# Designing a nanobody against DnaJ

The target is the molecular chaperone DnaJ from Opitutae, possibly a single domain of it.

Target sequence: MKKSEIFLPKVEAAPDNRLFRFSLGQALYEEGATAAAIPHLQQCAESRADWMLPRILLGKAYLQTGQAPKAKPILEAALALAIEQHHDDPAAELKDILDELS

Starting nanobody, numbered sequentially rather than by an antibody scheme: QVQLQESGGGLVQAGGSLRLSCAASGSDFSFFQMGWYRQAPGKQREFVAISYGDEVDDAGSVKGRFTISRDNAKNTVYLQMNSLEPEDTAVYYCNVDGFPISYWGQGTQVTVSA

Modelled complex:
């Protein structure tokens, strides 16, 4: 059973549960259903302003679906969080991605 | 480059307790969602518990009996399993929801005898 199939009914039963929704969004992204992951990752990012990882995945999902203008501000927000929270490896990766977009 | 090592499984009588540990090697894990899953013989893998920061959630079937916790300084997530029942018999897997992929441990066997 795919991980997205585990979490889809849990999200349906508890639509405000951010942990279930992130599990669903991350699973869809990893499974290659990138466009389907976007609304779930977006809801995660909107639900908690300090949550770096959904922003990284959302930005990457926008890039993979040809939506670089939407990706850029999300990835910039993720980089600011990575710096503020002292997550050096994500910060370095995000900086490289953003440099390529400019 | 994330490697996950589960431990703490074994054989226990119904009503007993076990504590599973999952140590993650690598860089900073504090920003990852981490969790536990299980797979019983002849069944599909199912969700048990997840944690991000101070937030936790669990499957209804284990609610009140299992507690997930984490120690970010040790890059370790735990599953405290109380009031164990034969239906809890399964291989238990640690999971990290990373990027671009999630990471899975090799699993640890939990067997609950009647």
């Amino acid at each position: 059973m795919k991980k997205s199939e585990i979490f889809l009914p849990k999200v349906e039963a508890a639509p405000d549960n951010r942990l279930f929704r992130f599990s669903l969004g991350q699973a869809l992204y990893e499974e290659g259903a990138t466009a389907a992951a976007i609304p779930h990752l977006q809801q995660c990012a909107e639900s908690r302003a300090d949550w770096m990882l959904p922003r990284i995945l959302l930005g990457k999902a926008y890039l993979q679906t040809g939506q670089a203008p939407k990706a850029k501000p999300i990835l910039e927000a993720a980089l600011a969080l990575a710096i503020e929270q002292h997550h050096d490896d994500p910060a370095a990766e995000l900086k490289d991605i953003l440099d390529e977009l400019s | 480059q994330v490697q996950l090592q589960e431990s703490g499984g074994g054989l226990v009588q119904a009503g007993g307790s076990l504590r599973l540990s999952c140590a993650a090697s690598g860089s900073d894990f504090s920003f990852f969602q981490m969790g536990w899953y299980r797979q019983a013989p002849g069944k599909q893998r199912e969700f048990v518990a997840i944690s991000y920061g101070d937030e936790v959630d669990d499957a209804g079937s284990v609610k009140g009996r299992f507690t997930i916790s984490r120690d970010n300084a040790k890059n370790t997530v735990y599953l405290q399993m109380n009031s164990l029942e034969p239906e809890d018999t399964a291989v238990y897997y640690c999971n990290v929801d990373g990027f671009p992929i999630s990471y899975w441990g090799q699993g640890t066997q939990v067997t609950v005898s009647a």

Every structure and binding outcome here comes from computer prediction, not measurement.

## Trial 1: aspartate 57 to alanine

This swap seems to enhance predicted affinity, and the variant becomes the current lead. In CDR2, Asp57 hydrogen-bonds to target Asn17 and rests against target Phe20; alanine keeps only the latter contact. Removing a charge beside that nonpolar ring may be worth more than the bond. Meanwhile, binder Phe32 takes over from Phe31 against target Met52.

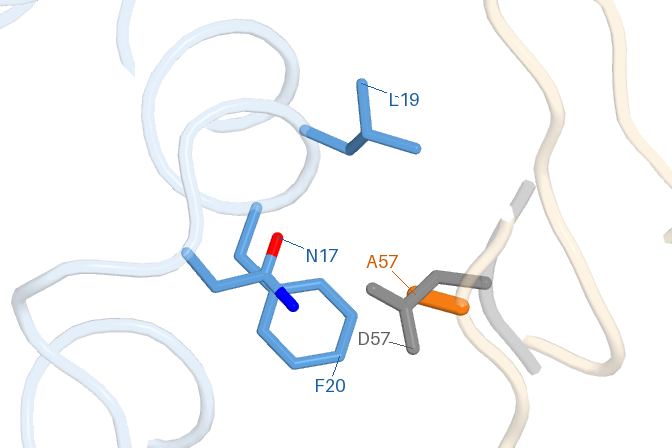
Aspartate 57 to alanine near target Asn17, Leu19 and Phe20, with the old side chain gray, the new orange and target residues blue. These views use one predicted model apiece and draw its polar contacts as dashes; some don't hold up in repeat predictions, and the text doesn't count them.

## Trial 2: tyrosine 52 to glycine, glycine 98 to glutamate, phenylalanine 99 to glutamine

The predicted call is worse than the current lead. Binder position 52 loses target Arg48 and Trp51, while in CDR3, Gln99 leaves target Ile56 and Pro90 for Glu30 and Leu57. Binder Glu98 finds no stable partner. Losing two aromatic rings may be the cost.

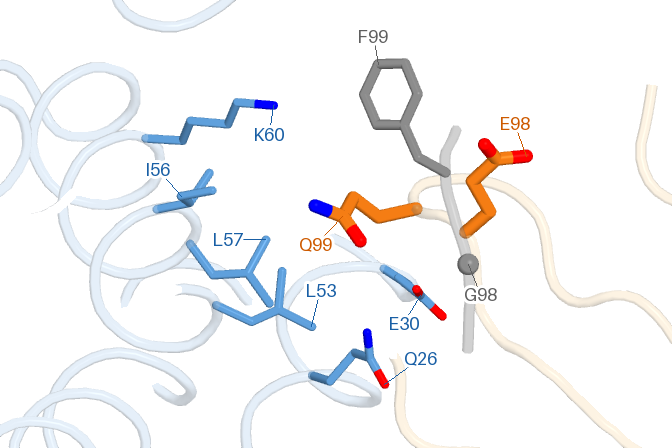
Phenylalanine 99 to glutamine and glycine 98 to glutamate near target Glu30, Ile56 and Leu57, with the old binder overlaid on the new pose.

## Trial 3: phenylalanine 31 to tryptophan, phenylalanine 32 to aspartate, tyrosine 52 to histidine

In silico, affinity declines relative to the current lead. In CDR1, Trp31 still meets target His87, but Asp32 gives up target Met52, Leu53 and His87, a largely nonpolar patch that probably suits a charge poorly. Binder His52 hydrogen-bonds to target Trp51 but loses Arg48.

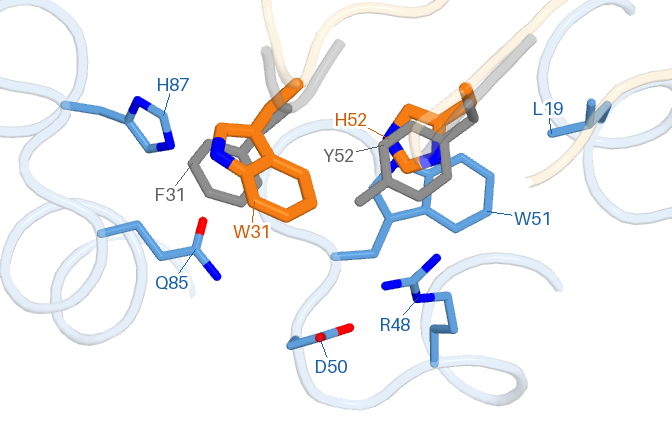
Tyrosine 52 to histidine and phenylalanine 31 to tryptophan near target Arg48, Trp51 and His87.

## Trial 4: isoleucine 50 to valine, serine 51 to valine, aspartate 97 to tyrosine

I'd call this set a loser for predicted binding. Binder Tyr97 cannot keep aspartate's salt bridge to target Lys3, and the shorter Val50 no longer reaches target Phe20. Either loss could matter; binder position 51 still only grazes target Leu19.

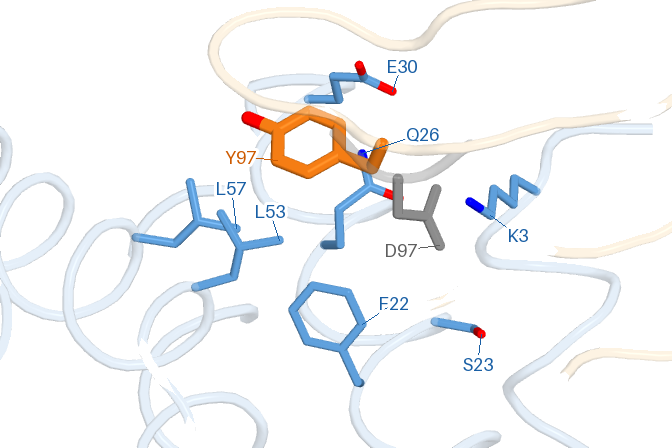
Aspartate 97 to tyrosine near target Lys3, Phe22 and Gln26.

## Trial 5: tyrosine 52 to phenylalanine, valine 56 to tyrosine

This variant shows essentially unchanged predicted binding and is not kept. Binder Phe52 covers target Leu19, Arg48 and Trp51 as tyrosine does, so the hydroxyl looks dispensable. Binder position 56 only skims target Leu19 either way.

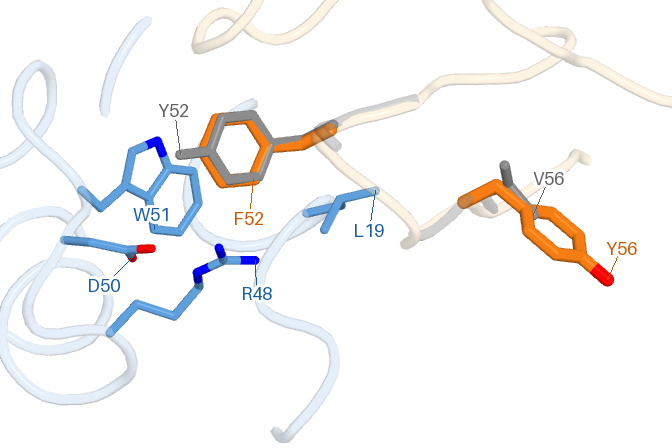
Tyrosine 52 to phenylalanine and valine 56 to tyrosine near target Leu19, Arg48 and Trp51.

## Trial 6: serine 51 to tyrosine, glycine 98 to glutamate, isoleucine 101 to leucine

These swaps seem to diminish predicted affinity sharply. All three binder positions have little target contact before or after, so direct contacts hardly explain the drop. Binder Phe32 does leave its patch as Phe31 moves in, perhaps reflecting altered loop shapes.

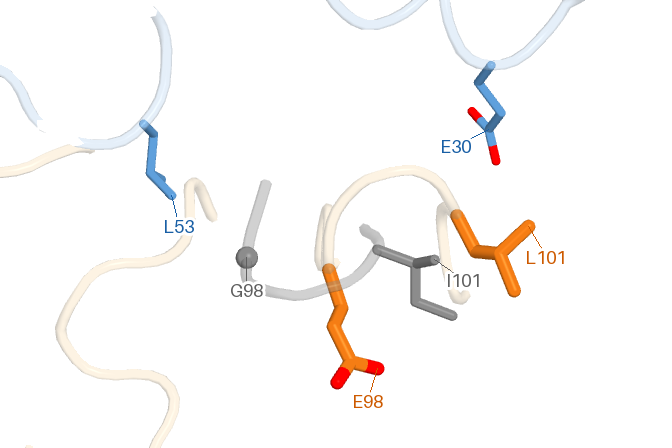
Isoleucine 101 to leucine and glycine 98 to glutamate near target Glu30 and Leu53.

## Trial 7: alanine 57 to tyrosine, glycine 98 to tryptophan

Here the predicted call is far worse. Binder Tyr57 adds contacts with target Asn17 and Leu19, and Trp98 reaches target Pro90. More contact is not necessarily a better fit: large rings may crowd sites that hold very small residues in the current lead.

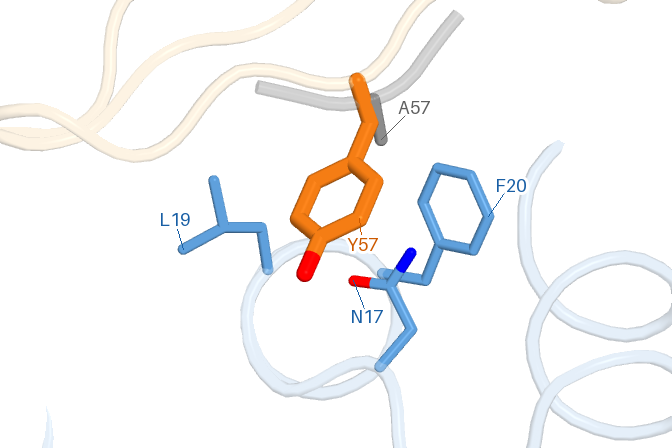
Alanine 57 to tyrosine near target Asn17, Leu19 and Phe20.

## Trial 8: phenylalanine 32 to valine, glutamine 33 to valine

Computed affinity is on par with the current lead, which stays. Binder Val33 keeps target Phe22 but loses the hydrogen bond to Ser23, and Val32 holds only target Leu53. Binder Phe31 moves onto target Met52 and Pro90, which may compensate.

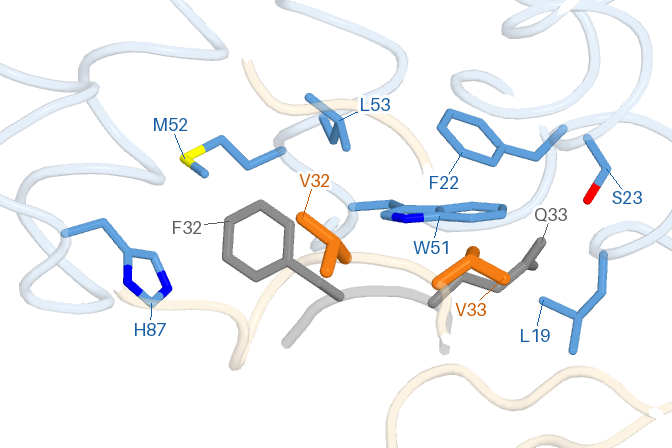
Glutamine 33 to valine and phenylalanine 32 to valine near target Phe22, Ser23 and Leu53.

## Trial 9: alanine 57 to isoleucine, asparagine 95 to tryptophan, phenylalanine 99 to valine

I'd count this trio a loss for predicted binding. Binder Ile57 gains target Leu19 and Trp95 gains target Phe7, but Val99 trades target Ile56, Asp89, Pro90 and Glu93 for Leu53 and Leu57. Valine may be too short to replace the ring.

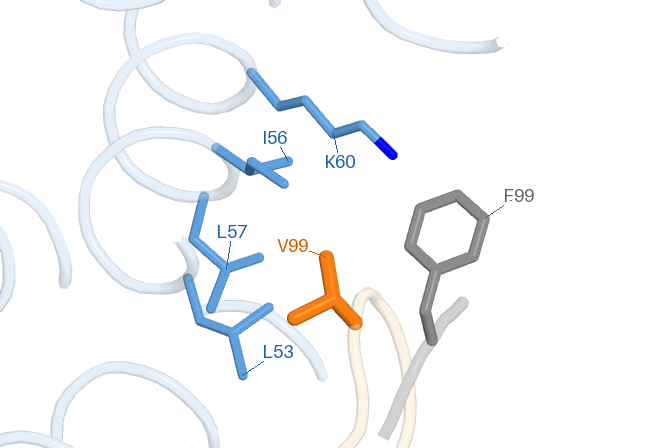
Phenylalanine 99 to valine near target Leu53, Ile56 and Leu57, with the old binder overlaid on the new pose.

## Trial 10: glutamate 55 to isoleucine

The variant shows much poorer predicted binding. In CDR2, Glu55 forms salt bridges with target Arg18 and Arg48, whereas isoleucine retains only the contact with target Leu19. Since this swap comes alone, it strongly suggests that those arginines need an acidic partner.

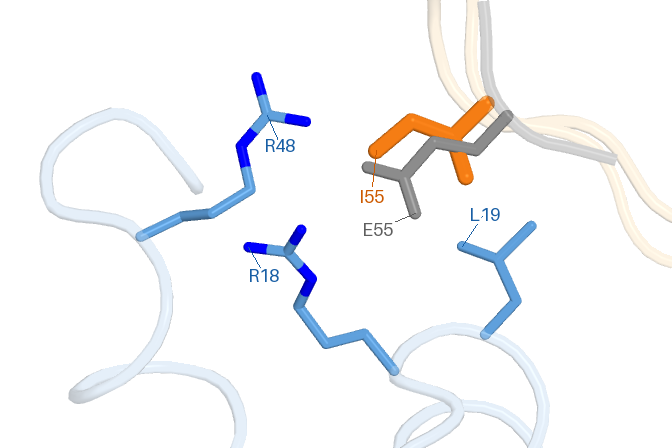
Glutamate 55 to isoleucine near target Arg18, Leu19 and Arg48.

## Trial 11: phenylalanine 31 to tyrosine, valine 56 to phenylalanine

This pair seems to leave predicted affinity intact and is not adopted. Binder Tyr31 extends from target His87 to Met52 and Pro90, while Phe32 withdraws from Met52 and His87, apparently an even exchange. Binder position 56 remains peripheral.

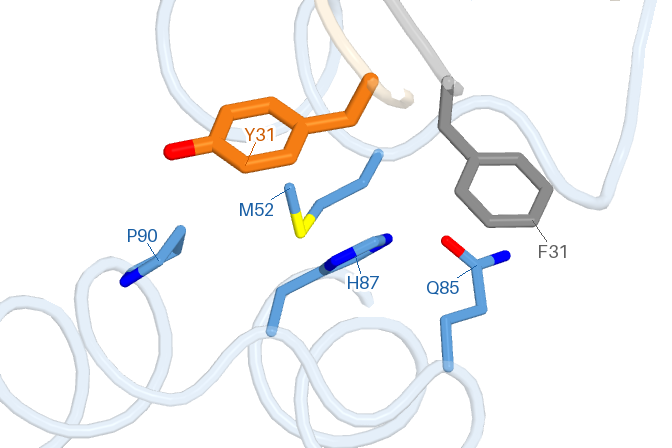
Phenylalanine 31 to tyrosine near target Met52, His87 and Pro90.

## Trial 12: tyrosine 52 to leucine

The model's call is worse. Leucine keeps target Leu19 and Trp51 but loses Arg48, and binder Phe32 slips off target His87. In this setting, a flat ring probably lies against the arginine better than a branched chain can.

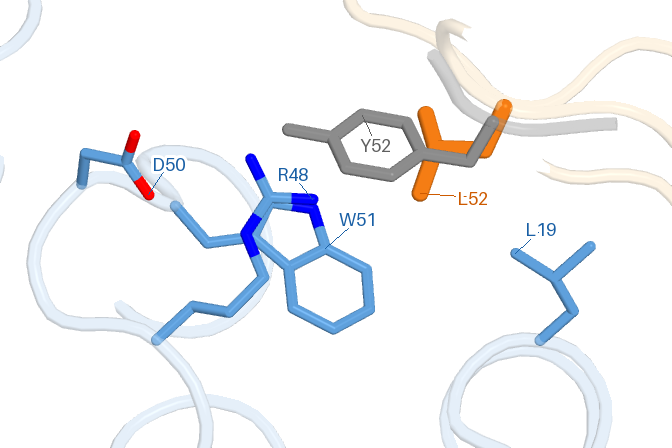
Tyrosine 52 to leucine near target Leu19, Arg48 and Trp51.

## Trial 13: valine 56 to threonine, asparagine 95 to glycine, serine 102 to glutamate

In silico, affinity falls below the current lead's. Binder Ser102 hydrogen-bonds to target Glu30 through both backbone and side chain; glutamate exchanges these bonds for a salt bridge to target Lys3, possibly a poor trade. Binder Gly95 loses a faint contact with that lysine, and Thr56 stays marginal.

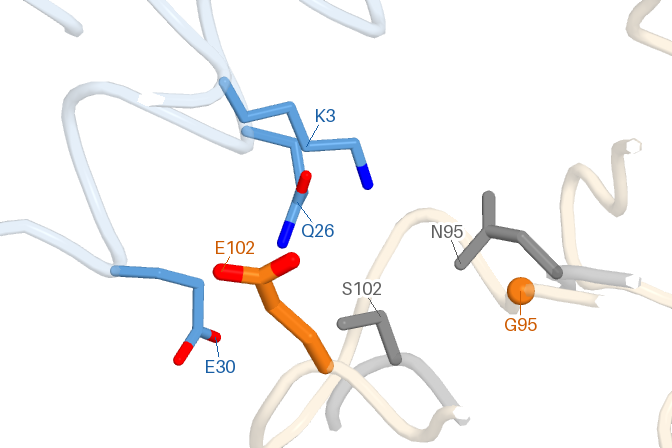
Serine 102 to glutamate and asparagine 95 to glycine near target Lys3 and Glu30.

## Trial 14: tyrosine 52 to valine, phenylalanine 99 to tyrosine, proline 100 to arginine

I'd call this combination a winner for predicted binding, and it becomes the current lead. Binder Arg100 forms a salt bridge with target Glu93, which proline merely brushes, despite the nearby positive charge of target Lys60. Binder Tyr99 keeps a ring against target Ile56 and Pro90 and adds a backbone hydrogen bond to Lys60.

These gains may outweigh Val52's loss of target Arg48 and Trp51, though no swap is tested alone. Binder Phe31 also replaces Phe32 against target Met52.

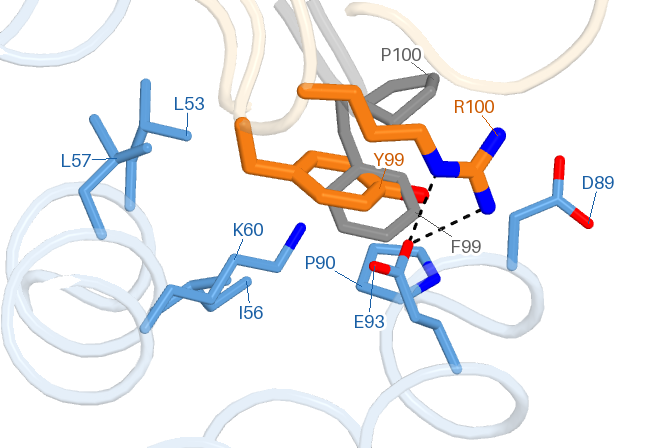
Phenylalanine 99 to tyrosine and proline 100 to arginine near target Ile56, Lys60, Pro90 and Glu93.

## Trial 15: phenylalanine 29 to isoleucine, isoleucine 101 to glycine

The variant shows better predicted binding and takes over as the current lead. Binder position 29 has no lasting target contact, and 101 only grazes target Gln26 and Glu30, so neither explains the gain directly. Glycine might let CDR3 settle, as neighboring Ser102 now rests against target Glu30.

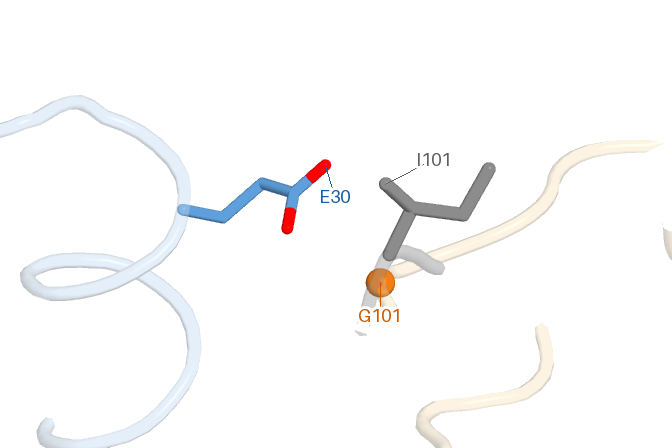
Isoleucine 101 to glycine near target Glu30.

## Trial 16: serine 30 to glutamine, arginine 100 to lysine, serine 102 to aspartate

These swaps seem to reduce predicted affinity. Binder Lys100 still touches target Glu93 but lacks arginine's salt bridge. Binder Asp102 leaves target Glu30 for Lys3, as glutamate does in trial 13, perhaps through repulsion between acids. Binder Gln30 loses a slight contact with target His87.

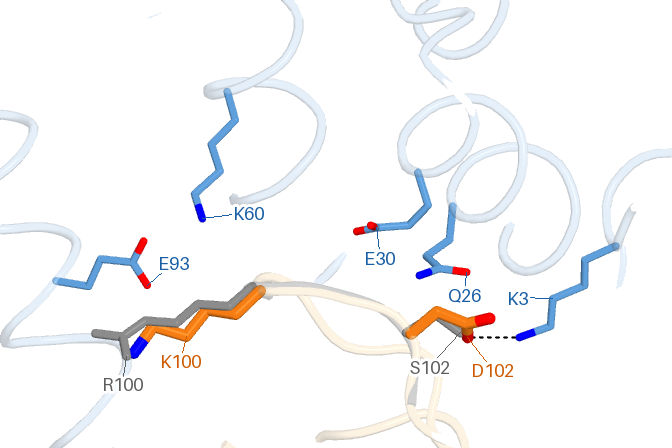
Serine 102 to aspartate and arginine 100 to lysine near target Lys3, Glu30 and Glu93.

## Trial 17: phenylalanine 31 to glutamate, tyrosine 99 to leucine, serine 102 to glycine

The prediction is far worse. Binder Glu31 loses target Pro90 and puts a charge beside Met52, Leu99 loses target Glu93, and Gly102 keeps only the backbone bond to target Glu30. Binder Asp97 also ends up near that like-charged glutamate. These costs plausibly add up.

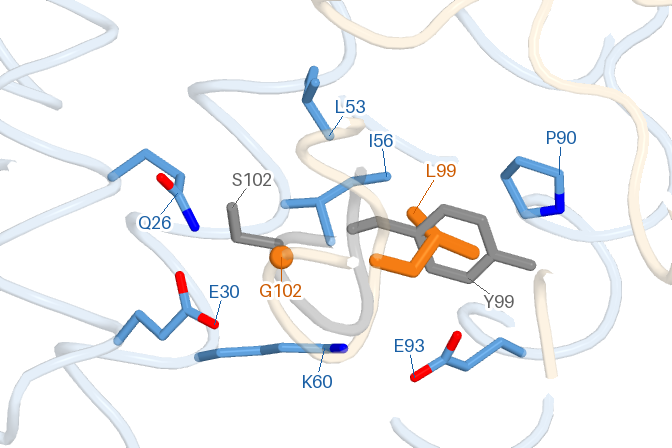
Tyrosine 99 to leucine and serine 102 to glycine near target Glu30, Ile56, Pro90 and Glu93.

## Trial 18: glycine 101 to serine

Computed affinity matches that of the current lead, which stays. Serine hydrogen-bonds to target Glu30, which glycine hardly touches, but such a bond may merely replace one with water.

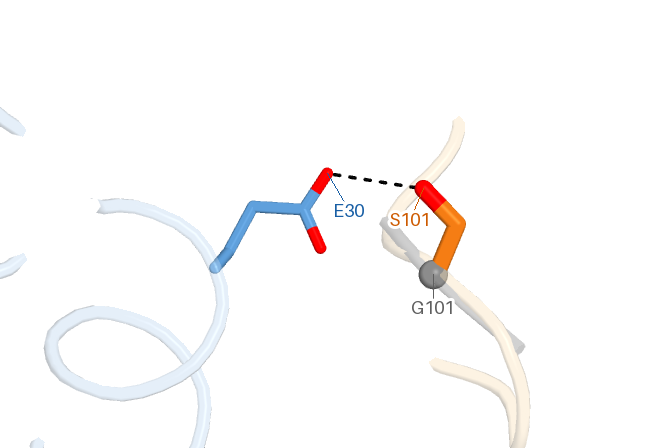
Glycine 101 to serine near target Glu30.

## The final design

The best design comes from trial 15 and carries Ile29, Val52, Ala57, Tyr99, Arg100 and Gly101. It is predicted to bind far better than the start, with a confidently modelled interface.

Final sequence: QVQLQESGGGLVQAGGSLRLSCAASGSDISFFQMGWYRQAPGKQREFVAISVGDEVADAGSVKGRFTISRDNAKNTVYLQMNSLEPEDTAVYYCNVDGYRGSYWGQGTQVTVSA

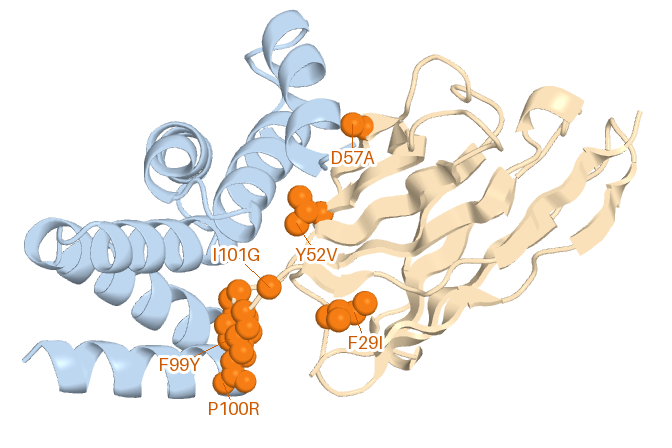
The final complex, with the target pale blue, the binder pale orange and side chains changed from the start as orange spheres.

## What this target wants

The predictions most clearly favor an acidic binder residue at 55, between target Arg18 and Arg48, and a small uncharged one at 57, against target Phe20. Evidence from combined swaps favors an aromatic at 99 against target Ile56 and Pro90, arginine at 100 for target Glu93, aspartate at 97 for target Lys3, and serine at 102 for target Glu30.

The preferred models also keep a CDR1 ring against target Met52 and His87, with binder Tyr37, Phe47 and Ile50 covering the nonpolar surface around target Phe7 and Phe20. At binder position 52, a ring does better than leucine, yet valine works alongside Tyr99 and Arg100. Position 101 accepts glycine or serine, and 56 tolerates large rings.

The predictions argue most firmly against removing the charge at binder position 55. More tentatively, they disfavor acids at 31, 32 or 102, bulk at 57, and replacing Gly98.